The target is plasmid maintenance system killer protein from Pseudomonadota.

Target sequence: MIRSFRSKGLERFAATGDVSKLSVQNPARLRRILLALDAANRPEQLNIPGLRFHALKGGEKGRYALDASGNWRITFGWDGEDAIDVDLEDYH

Starting minibinder: MRERVVRVAREAAPEAVRRIRESGGGYTPADALREFKREMARLKREAGGDEEDRSLIQSHFAWFIFELLEAFEDVSDADIEALRRILRQ

This is the structural model for those sequences.
Amino acid sequence: MIRSFRSKGLERFAATGDVSKLSVQNPARLRRILLALDAANRPEQLNIPGLRFHALKGGEKGRYALDASGNWRITFGWDGEDAIDVDLEDYH
Amino acid sequence: MRERVVRVAREAAPEAVRRIRESGGGYTPADALREFKREMARLKREAGGDEEDRSLIQSHFAWFIFELLEAFEDVSDADIEALRRILRQ
């Protein structure tokens, strides 16, 4: 389940559906990803076709990424059974 | 048991999509998730104490949710919130 967010705009979107603080092209896909994160109790469960789930390296070791929308990706850490510090990042 | 779990869990999302589409609004994504939870709980009881089988059963919830919602362009905020409640029960 999701325990915490880094992005306030993403947290608002997850709670209310308000996308006004976000610049994503496909909010519906973002909604689906967030709900799948809530359903997961291990990060590997997000290894679903189309999401390009992968672990991050270097200074972001212990975090994971999913393809969200266009150049955006969802990143997150993991603690116990929960996703932590979920963020929306512009991948370039 | 392993093969049965994978088949039942992976077939659930397409079947749920079909029922939702045919219902004209009478069968919702929340209804489908409640049924999926009940079916997974049944499989967990059949698995008994086998932790590998129970873990395999549990792992299909994210898959189910993502596949279910991928089939629909416009899921209402109310439906999303209902799904979140069911997942957190």
């Amino acid at each position: 389940m999701i325990r915490s967010f880094r992005s306030k705009g993403l947290e608002r979107f997850a709670a209310t559906g308000d996308v006004s603080k976000l610049s994503v092209q496909n909010p519906a896909r973002l909604r689906r990803i967030l709900l799948a994160l809530d359903a997961a109790n291990r990060p590997e469960q997000l290894n679903i076709p189309g999401l390009r789930f992968h672990a991050l390296k270097g200074g972001e070791k212990g975090r994971y990424a999913l393809d969200a929308s266009g150049n955006w990706r969802i990143t997150f850490g993991w603690d116990g059974e929960d996703a932590i510090d979920v963020d929306l990042e512009d991948y370039h | 048991m392993r093969e049965r779990v994978v088949r039942v869990a992976r077939e659930a999302a397409p079947e749920a999509v079909r029922r939702i589409r045919e219902s004209g609004g009478g069968y919702t994504p929340a209804d489908a998730l409640r049924e999926f939870k009940r079916e997974m709980a049944r499989l967990k009881r059949e698995a008994g104490g086998d932790e590998e089988d129970r873990s395999l059963i549990q792992s299909h919830f994210a898959w189910f949710i993502f596949e279910l919602l991928e089939a629909f362009e416009d899921v209402s905020d109310a439906d999303i919130e209902a799904l979140r409640r069911i997942l957190r029960q």

All structures and binding outcomes here are computed predictions, with no measurements behind them.

Problem: Is changing binder Leu87 to Ala likely to make it stickier toward the target?

Solution: No, likely far less sticky. Leu87, in helix 4, rests against target Leu35 and Ala39, whereas alanine only grazes target Asp38 and Ala39. Binder Leu83 also loses target Leu35, and new helix 3 contacts apparently cannot compensate in this setting. The starting design remains the parent, which is replaced only when a mutant beats it.

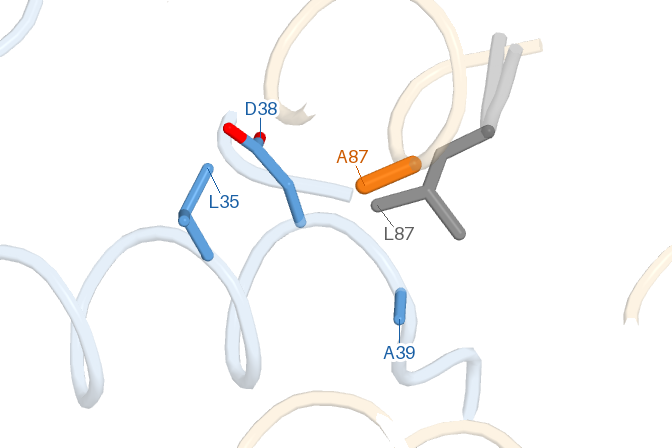
Leu87 to Ala near target Leu35, Asp38 and Ala39, with the old side chain gray, the new one orange and target residues blue. The close-ups each come from a single predicted structure, whose polar contacts are dashed; the discussion ignores those that don't recur across predictions.

Problem: Will the target be bound less tightly after changing binder Arg88 to Pro?

Solution: Yes, looser binding is predicted. Arg88 touches target Met1 and forms a salt bridge with target Asp38, while proline makes no lasting contact. Proline lacks the charge and may also disturb the end of helix 4.

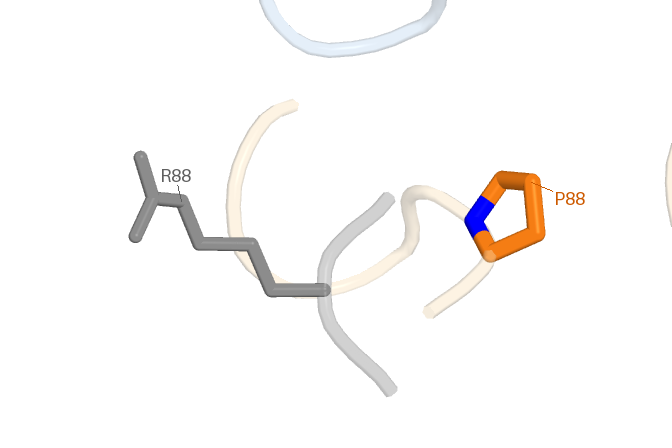
Arg88 to Pro, with the old binder overlaid on the new pose and no target residue near enough to draw.

Problem: If we change binder Ile65 to Arg, do we lose affinity?

Solution: Yes, predicted affinity falls sharply. Ile65, in helix 3, lies against target Leu35, a nonpolar partner probably ill suited to a long, charged side chain. The mutant cannot be placed reliably on the target, so its contacts are unknown.

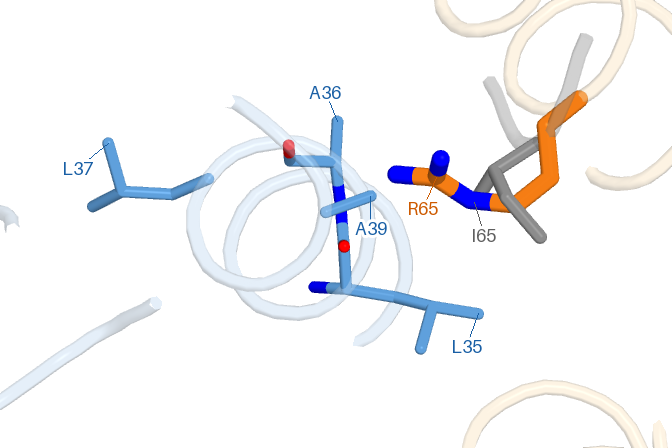
Ile65 to Arg, with target Leu35, Ala36, Leu37 and Ala39.

Problem: What would you expect from changing binder Leu83 to Val?

Solution: Expect roughly unchanged binding. In helix 4, the shorter valine only brushes target Leu35, which leucine packs against. Binder Ile80 picks up that contact, perhaps offsetting the loss. The substitution is not kept.

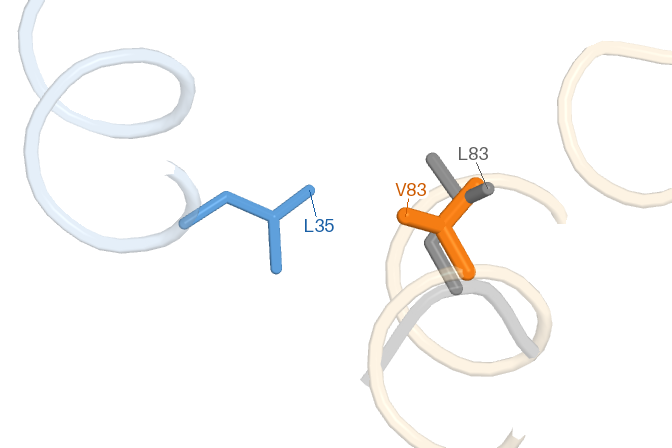
Leu83 to Val, with target Leu35.

Problem: Would a binder with Leu87 changed to Phe beat the parent?

Solution: Probably not; it is predicted to fall short. The ring keeps leucine's contacts with target Leu35 and Ala39 and adds Asp38, but binder Arg84 loses its hydrogen bond to the backbone of target Ala14. The extra bulk may fit awkwardly.

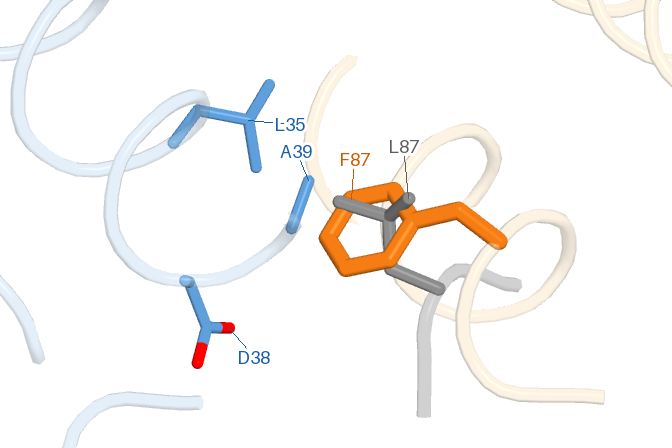
Leu87 to Phe, with target Leu35, Asp38 and Ala39.

Problem: If I change binder Leu69 to His, does binding go down?

Solution: Yes, modelled binding drops steeply. Leu69, in helix 3, leans on target Arg32, whose side chain has a nonpolar stem. A polar ring may suit that surface poorly, though the mutant has no dependable pose to inspect.

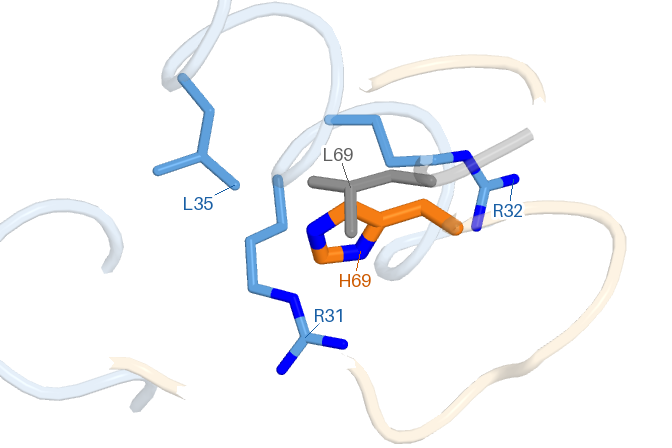
Leu69 to His, with target Arg31, Arg32 and Leu35.

Problem: Is Ile80 to Glu likely to make the binder stickier?

Solution: No, likely less sticky. Glutamate keeps this helix 4 contact with target Arg31 and adds a salt bridge. However, binder Asp77 loses its own bridge to that arginine, and binder Leu83 and Leu87 lose target Leu35. One ion pair seems merely to replace another, at the cost of packing.

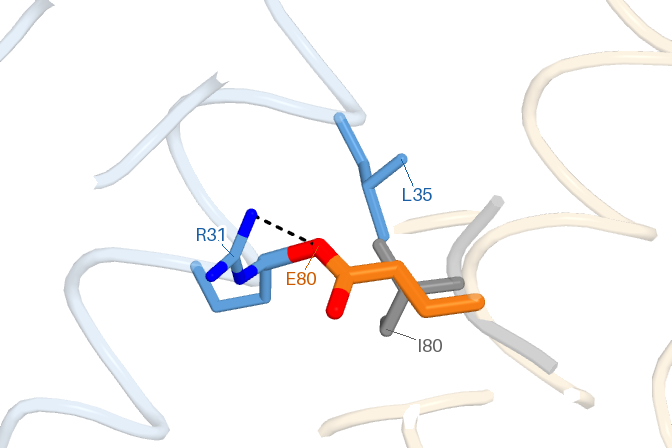
Ile80 to Glu, with target Arg31 and Leu35.

Problem: Will the target be bound less tightly after changing binder Leu69 to Trp?

Solution: Yes, much less tightly, by prediction. Leucine sits against target Arg32, but tryptophan, like histidine, leaves the binder's placement uncertain. With both rings faring badly, shape probably matters here alongside hydrophobicity.

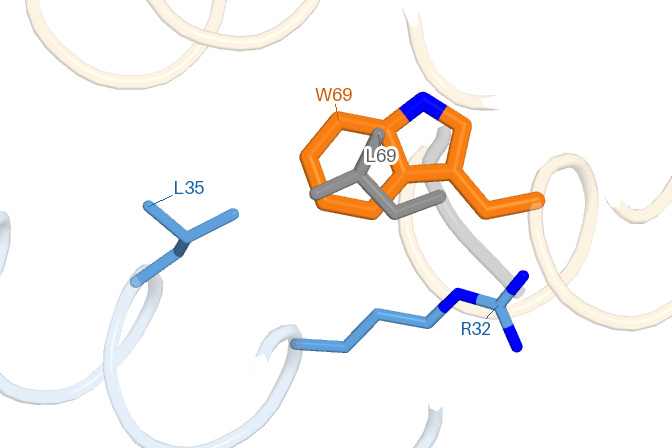
Leu69 to Trp, with target Arg32 and Leu35.

Problem: If we change binder Arg88 to Thr, do we lose affinity?

Solution: Yes, computed affinity falls. Threonine still touches target Met1 but gives up the salt bridge to target Asp38. Proline loses that bridge too, suggesting that arginine's charge and reach matter.

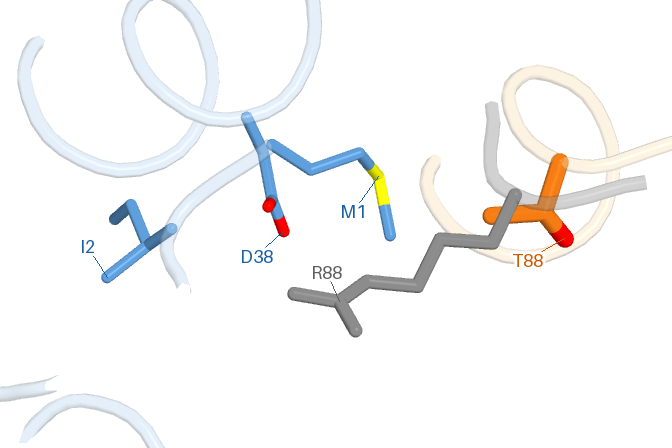
Arg88 to Thr, with target Met1, Ile2 and Asp38.

Problem: What would you expect from changing binder Phe66 to Asp?

Solution: Expect weaker binding. From helix 3, Phe66 nestles among target Arg32, Ile48 and Leu51. Aspartate keeps the first two and forms a salt bridge with the arginine, but loses Leu51. The charge pair apparently cannot replace the ring's broad nonpolar surface.

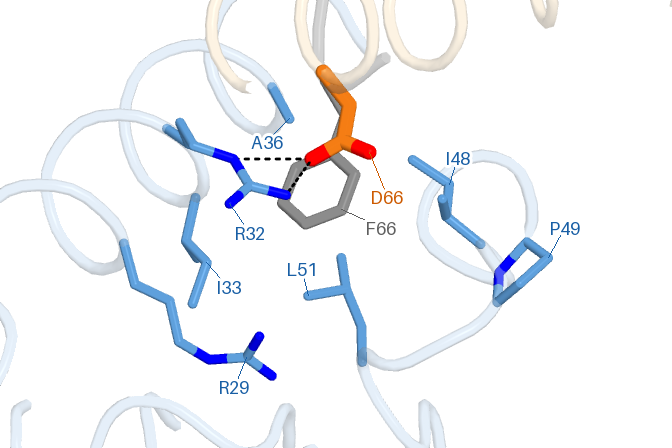
Phe66 to Asp, with target residues including Arg32, Ile48 and Leu51.

Problem: Would a binder with Leu83 changed to Phe beat the parent?

Solution: Probably not; weaker binding is predicted. Both side chains reach target Leu35, but with phenylalanine, binder Leu87 loses that contact while binder Ile80 gains it. The larger ring may crowd this shared site.

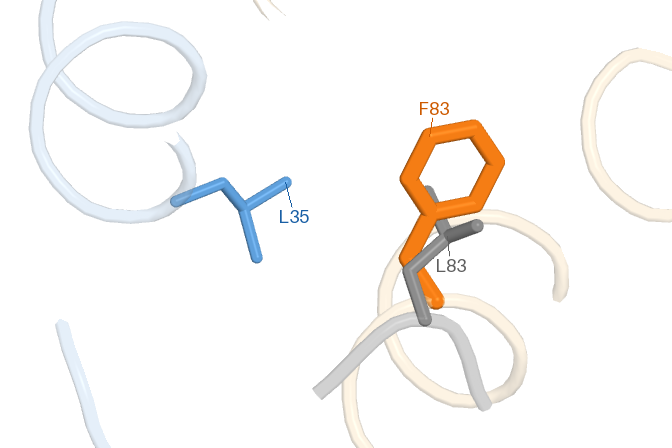
Leu83 to Phe, with target Leu35.

Problem: If I change binder Phe61 to Ile, does binding go down?

Solution: No, predicted binding rises greatly. Either side chain only skims target Ala39 from helix 3, so direct contact does not explain it. Binder Glu51 gains a salt bridge to target Arg42, and binder Ser55 meets that arginine and hydrogen-bonds to target Gln45, although binder Trp63 loses target Pro49. Isoleucine may let the helix settle differently. This mutant becomes the parent.

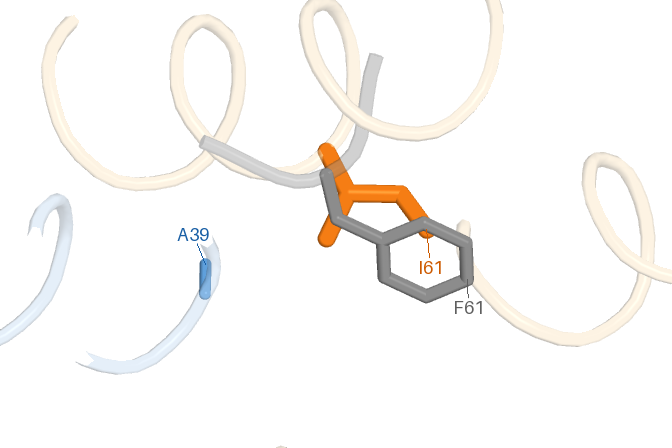
Phe61 to Ile, with target Ala39.

Problem: Is Ile65 to Ser likely to make the binder stickier?

Solution: No, likely far less sticky. Isoleucine covers target Leu35, whereas the serine mutant finds no reliable docking position. Small, polar serine and long, charged arginine both do poorly, pointing to a need for nonpolar packing.

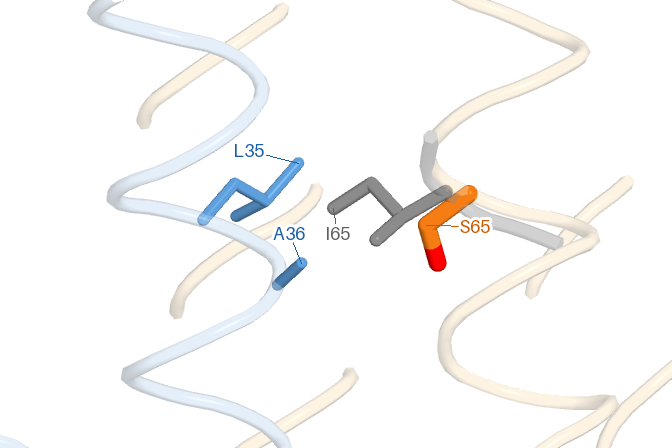
Ile65 to Ser, with target Leu35 and Ala36.

Problem: Will the target be bound less tightly after changing binder Ile61 to Ala?

Solution: Yes, far looser binding is expected. Although Ile61 hardly reaches target Ala39, trimming it leaves no trustworthy model of the complex. Isoleucine outperforms both phenylalanine and alanine, so intermediate bulk may support the interface indirectly.

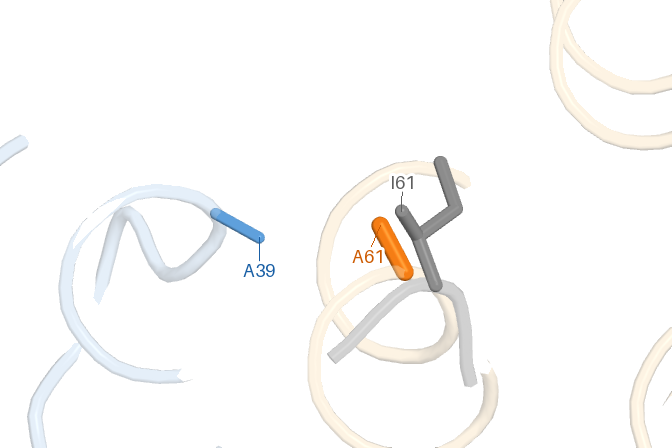
Ile61 to Ala, with target Ala39.

Problem: If we change Leu83 to Val in the current parent, do we lose affinity?

Solution: No, we are predicted to gain it. Valine, like leucine, now sits against target Leu35, while binder Ile65 loses that contact, so the contacts do not explain the gain. The same substitution is neutral alongside binder Phe61, suggesting that its benefit depends on Ile61. Val83 is carried forward.

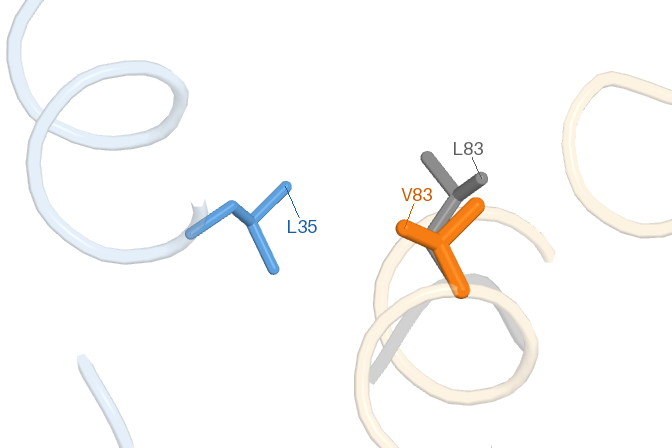
Leu83 to Val, with target Leu35.

Problem: What would you expect from changing binder Asp74 to Glu?

Solution: Expect about the same binding. Neither side chain makes a persistent target contact from this loop, and the charge is conserved, so the interface probably feels little difference. The parent keeps Asp74.

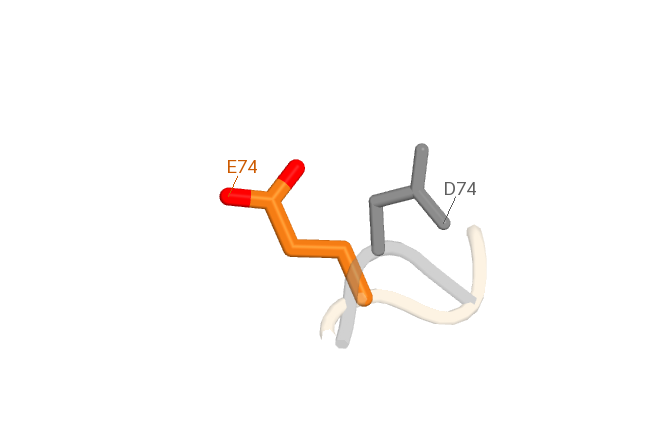
Asp74 to Glu, with no target residue near enough to draw.

Problem: Would a binder with Trp63 changed to Ala beat the parent?

Solution: Probably not; it is predicted to fall far short. Alanine still touches target Ile48 from helix 3. Binder Ile65 replaces Val83 against target Leu35, and binder Glu70 gains a salt bridge to target Arg32. These contacts hardly explain the drop, which may reflect losing tryptophan's large surface.

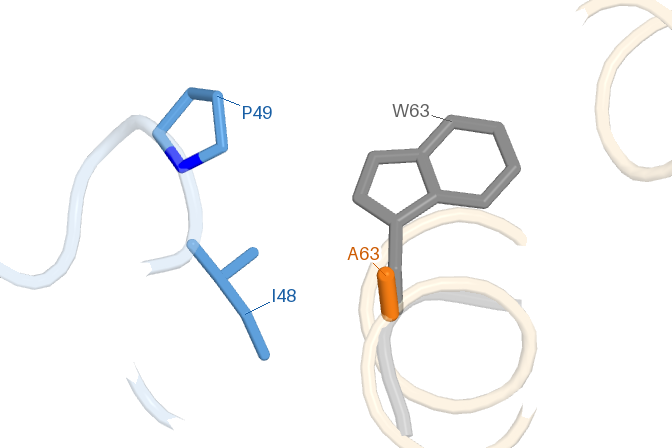
Trp63 to Ala, with target Ile48 and Pro49.

Problem: If I change binder Gln58 to Arg, does binding go down?

Solution: Yes, computed binding drops sharply. Gln58, in helix 3, hydrogen-bonds to the backbone of target Ala39 and lies against target Gln45. Arginine only grazes target Asn41, and binder Ser55 loses its hold on target Arg42 and Gln45. The longer, charged side chain probably disrupts this polar network.

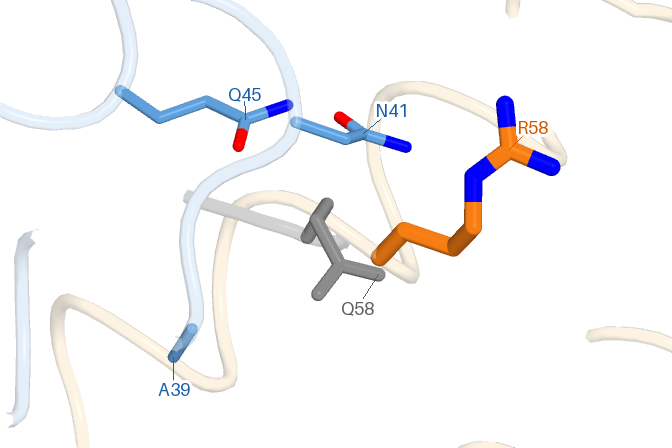
Gln58 to Arg, with target Ala39, Asn41 and Gln45.

Problem: Is Leu87 to Ala likely to make the current parent stickier?

Solution: Yes, likely stickier. Alanine gives up target Leu35 but keeps Ala39, while binder Ile65 regains target Leu35 and binder Arg88 adds packing against target Asp38. This substitution is very damaging in the starting design; with binder Ile61 and Val83 present, a small residue may instead let its neighbors approach. Ala87 is kept.

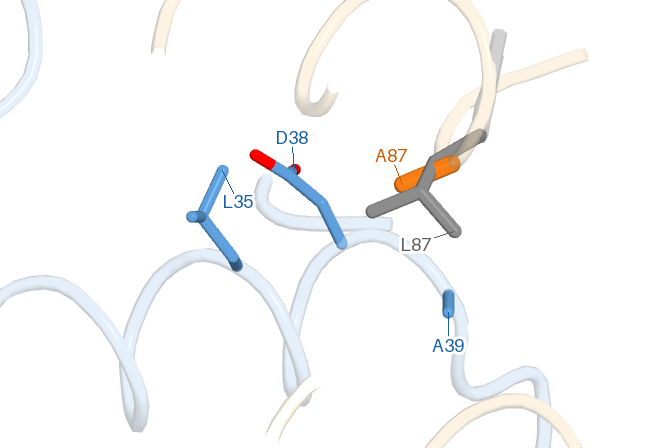
Leu87 to Ala, with target Leu35, Asp38 and Ala39.

The best design combines Phe61 to Ile, Leu83 to Val and Leu87 to Ala. It is predicted to bind far better than the start, with a confidently modelled interface.

Final sequence: MRERVVRVAREAAPEAVRRIRESGGGYTPADALREFKREMARLKREAGGDEEDRSLIQSHIAWFIFELLEAFEDVSDADIEAVRRIARQ

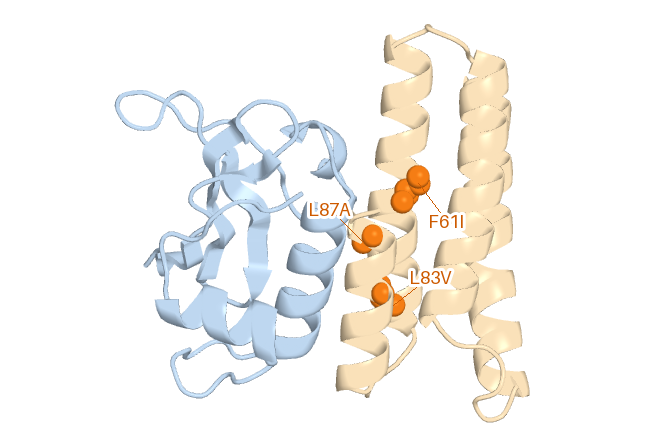
The whole final complex, with the target pale blue, the binder pale orange and side chains that differ from the start as orange spheres.

The predictions favor a binder whose helices 3 and 4 surround target Leu35 with nonpolar side chains, here Ile65, Ile80 and Val83. They also favor aromatic binder residues at 63 and 66 against target Ile48, and leucine at 69 against target Arg32. Among polar contacts, they favor binder Arg88 paired with target Asp38, and binder Ser55 and Gln58 hydrogen-bonded around target Ala39, Arg42 and Gln45.

Medium-sized isoleucine does best of the residues tried at binder position 61. Valine at 83 helps alongside it, and alanine at 87 helps once both are present. The predictions argue against polar or charged replacements at 65, 66 and 80, aromatic rings at 61, 69, 83 and 87, arginine at 58, and losing the charge at 88.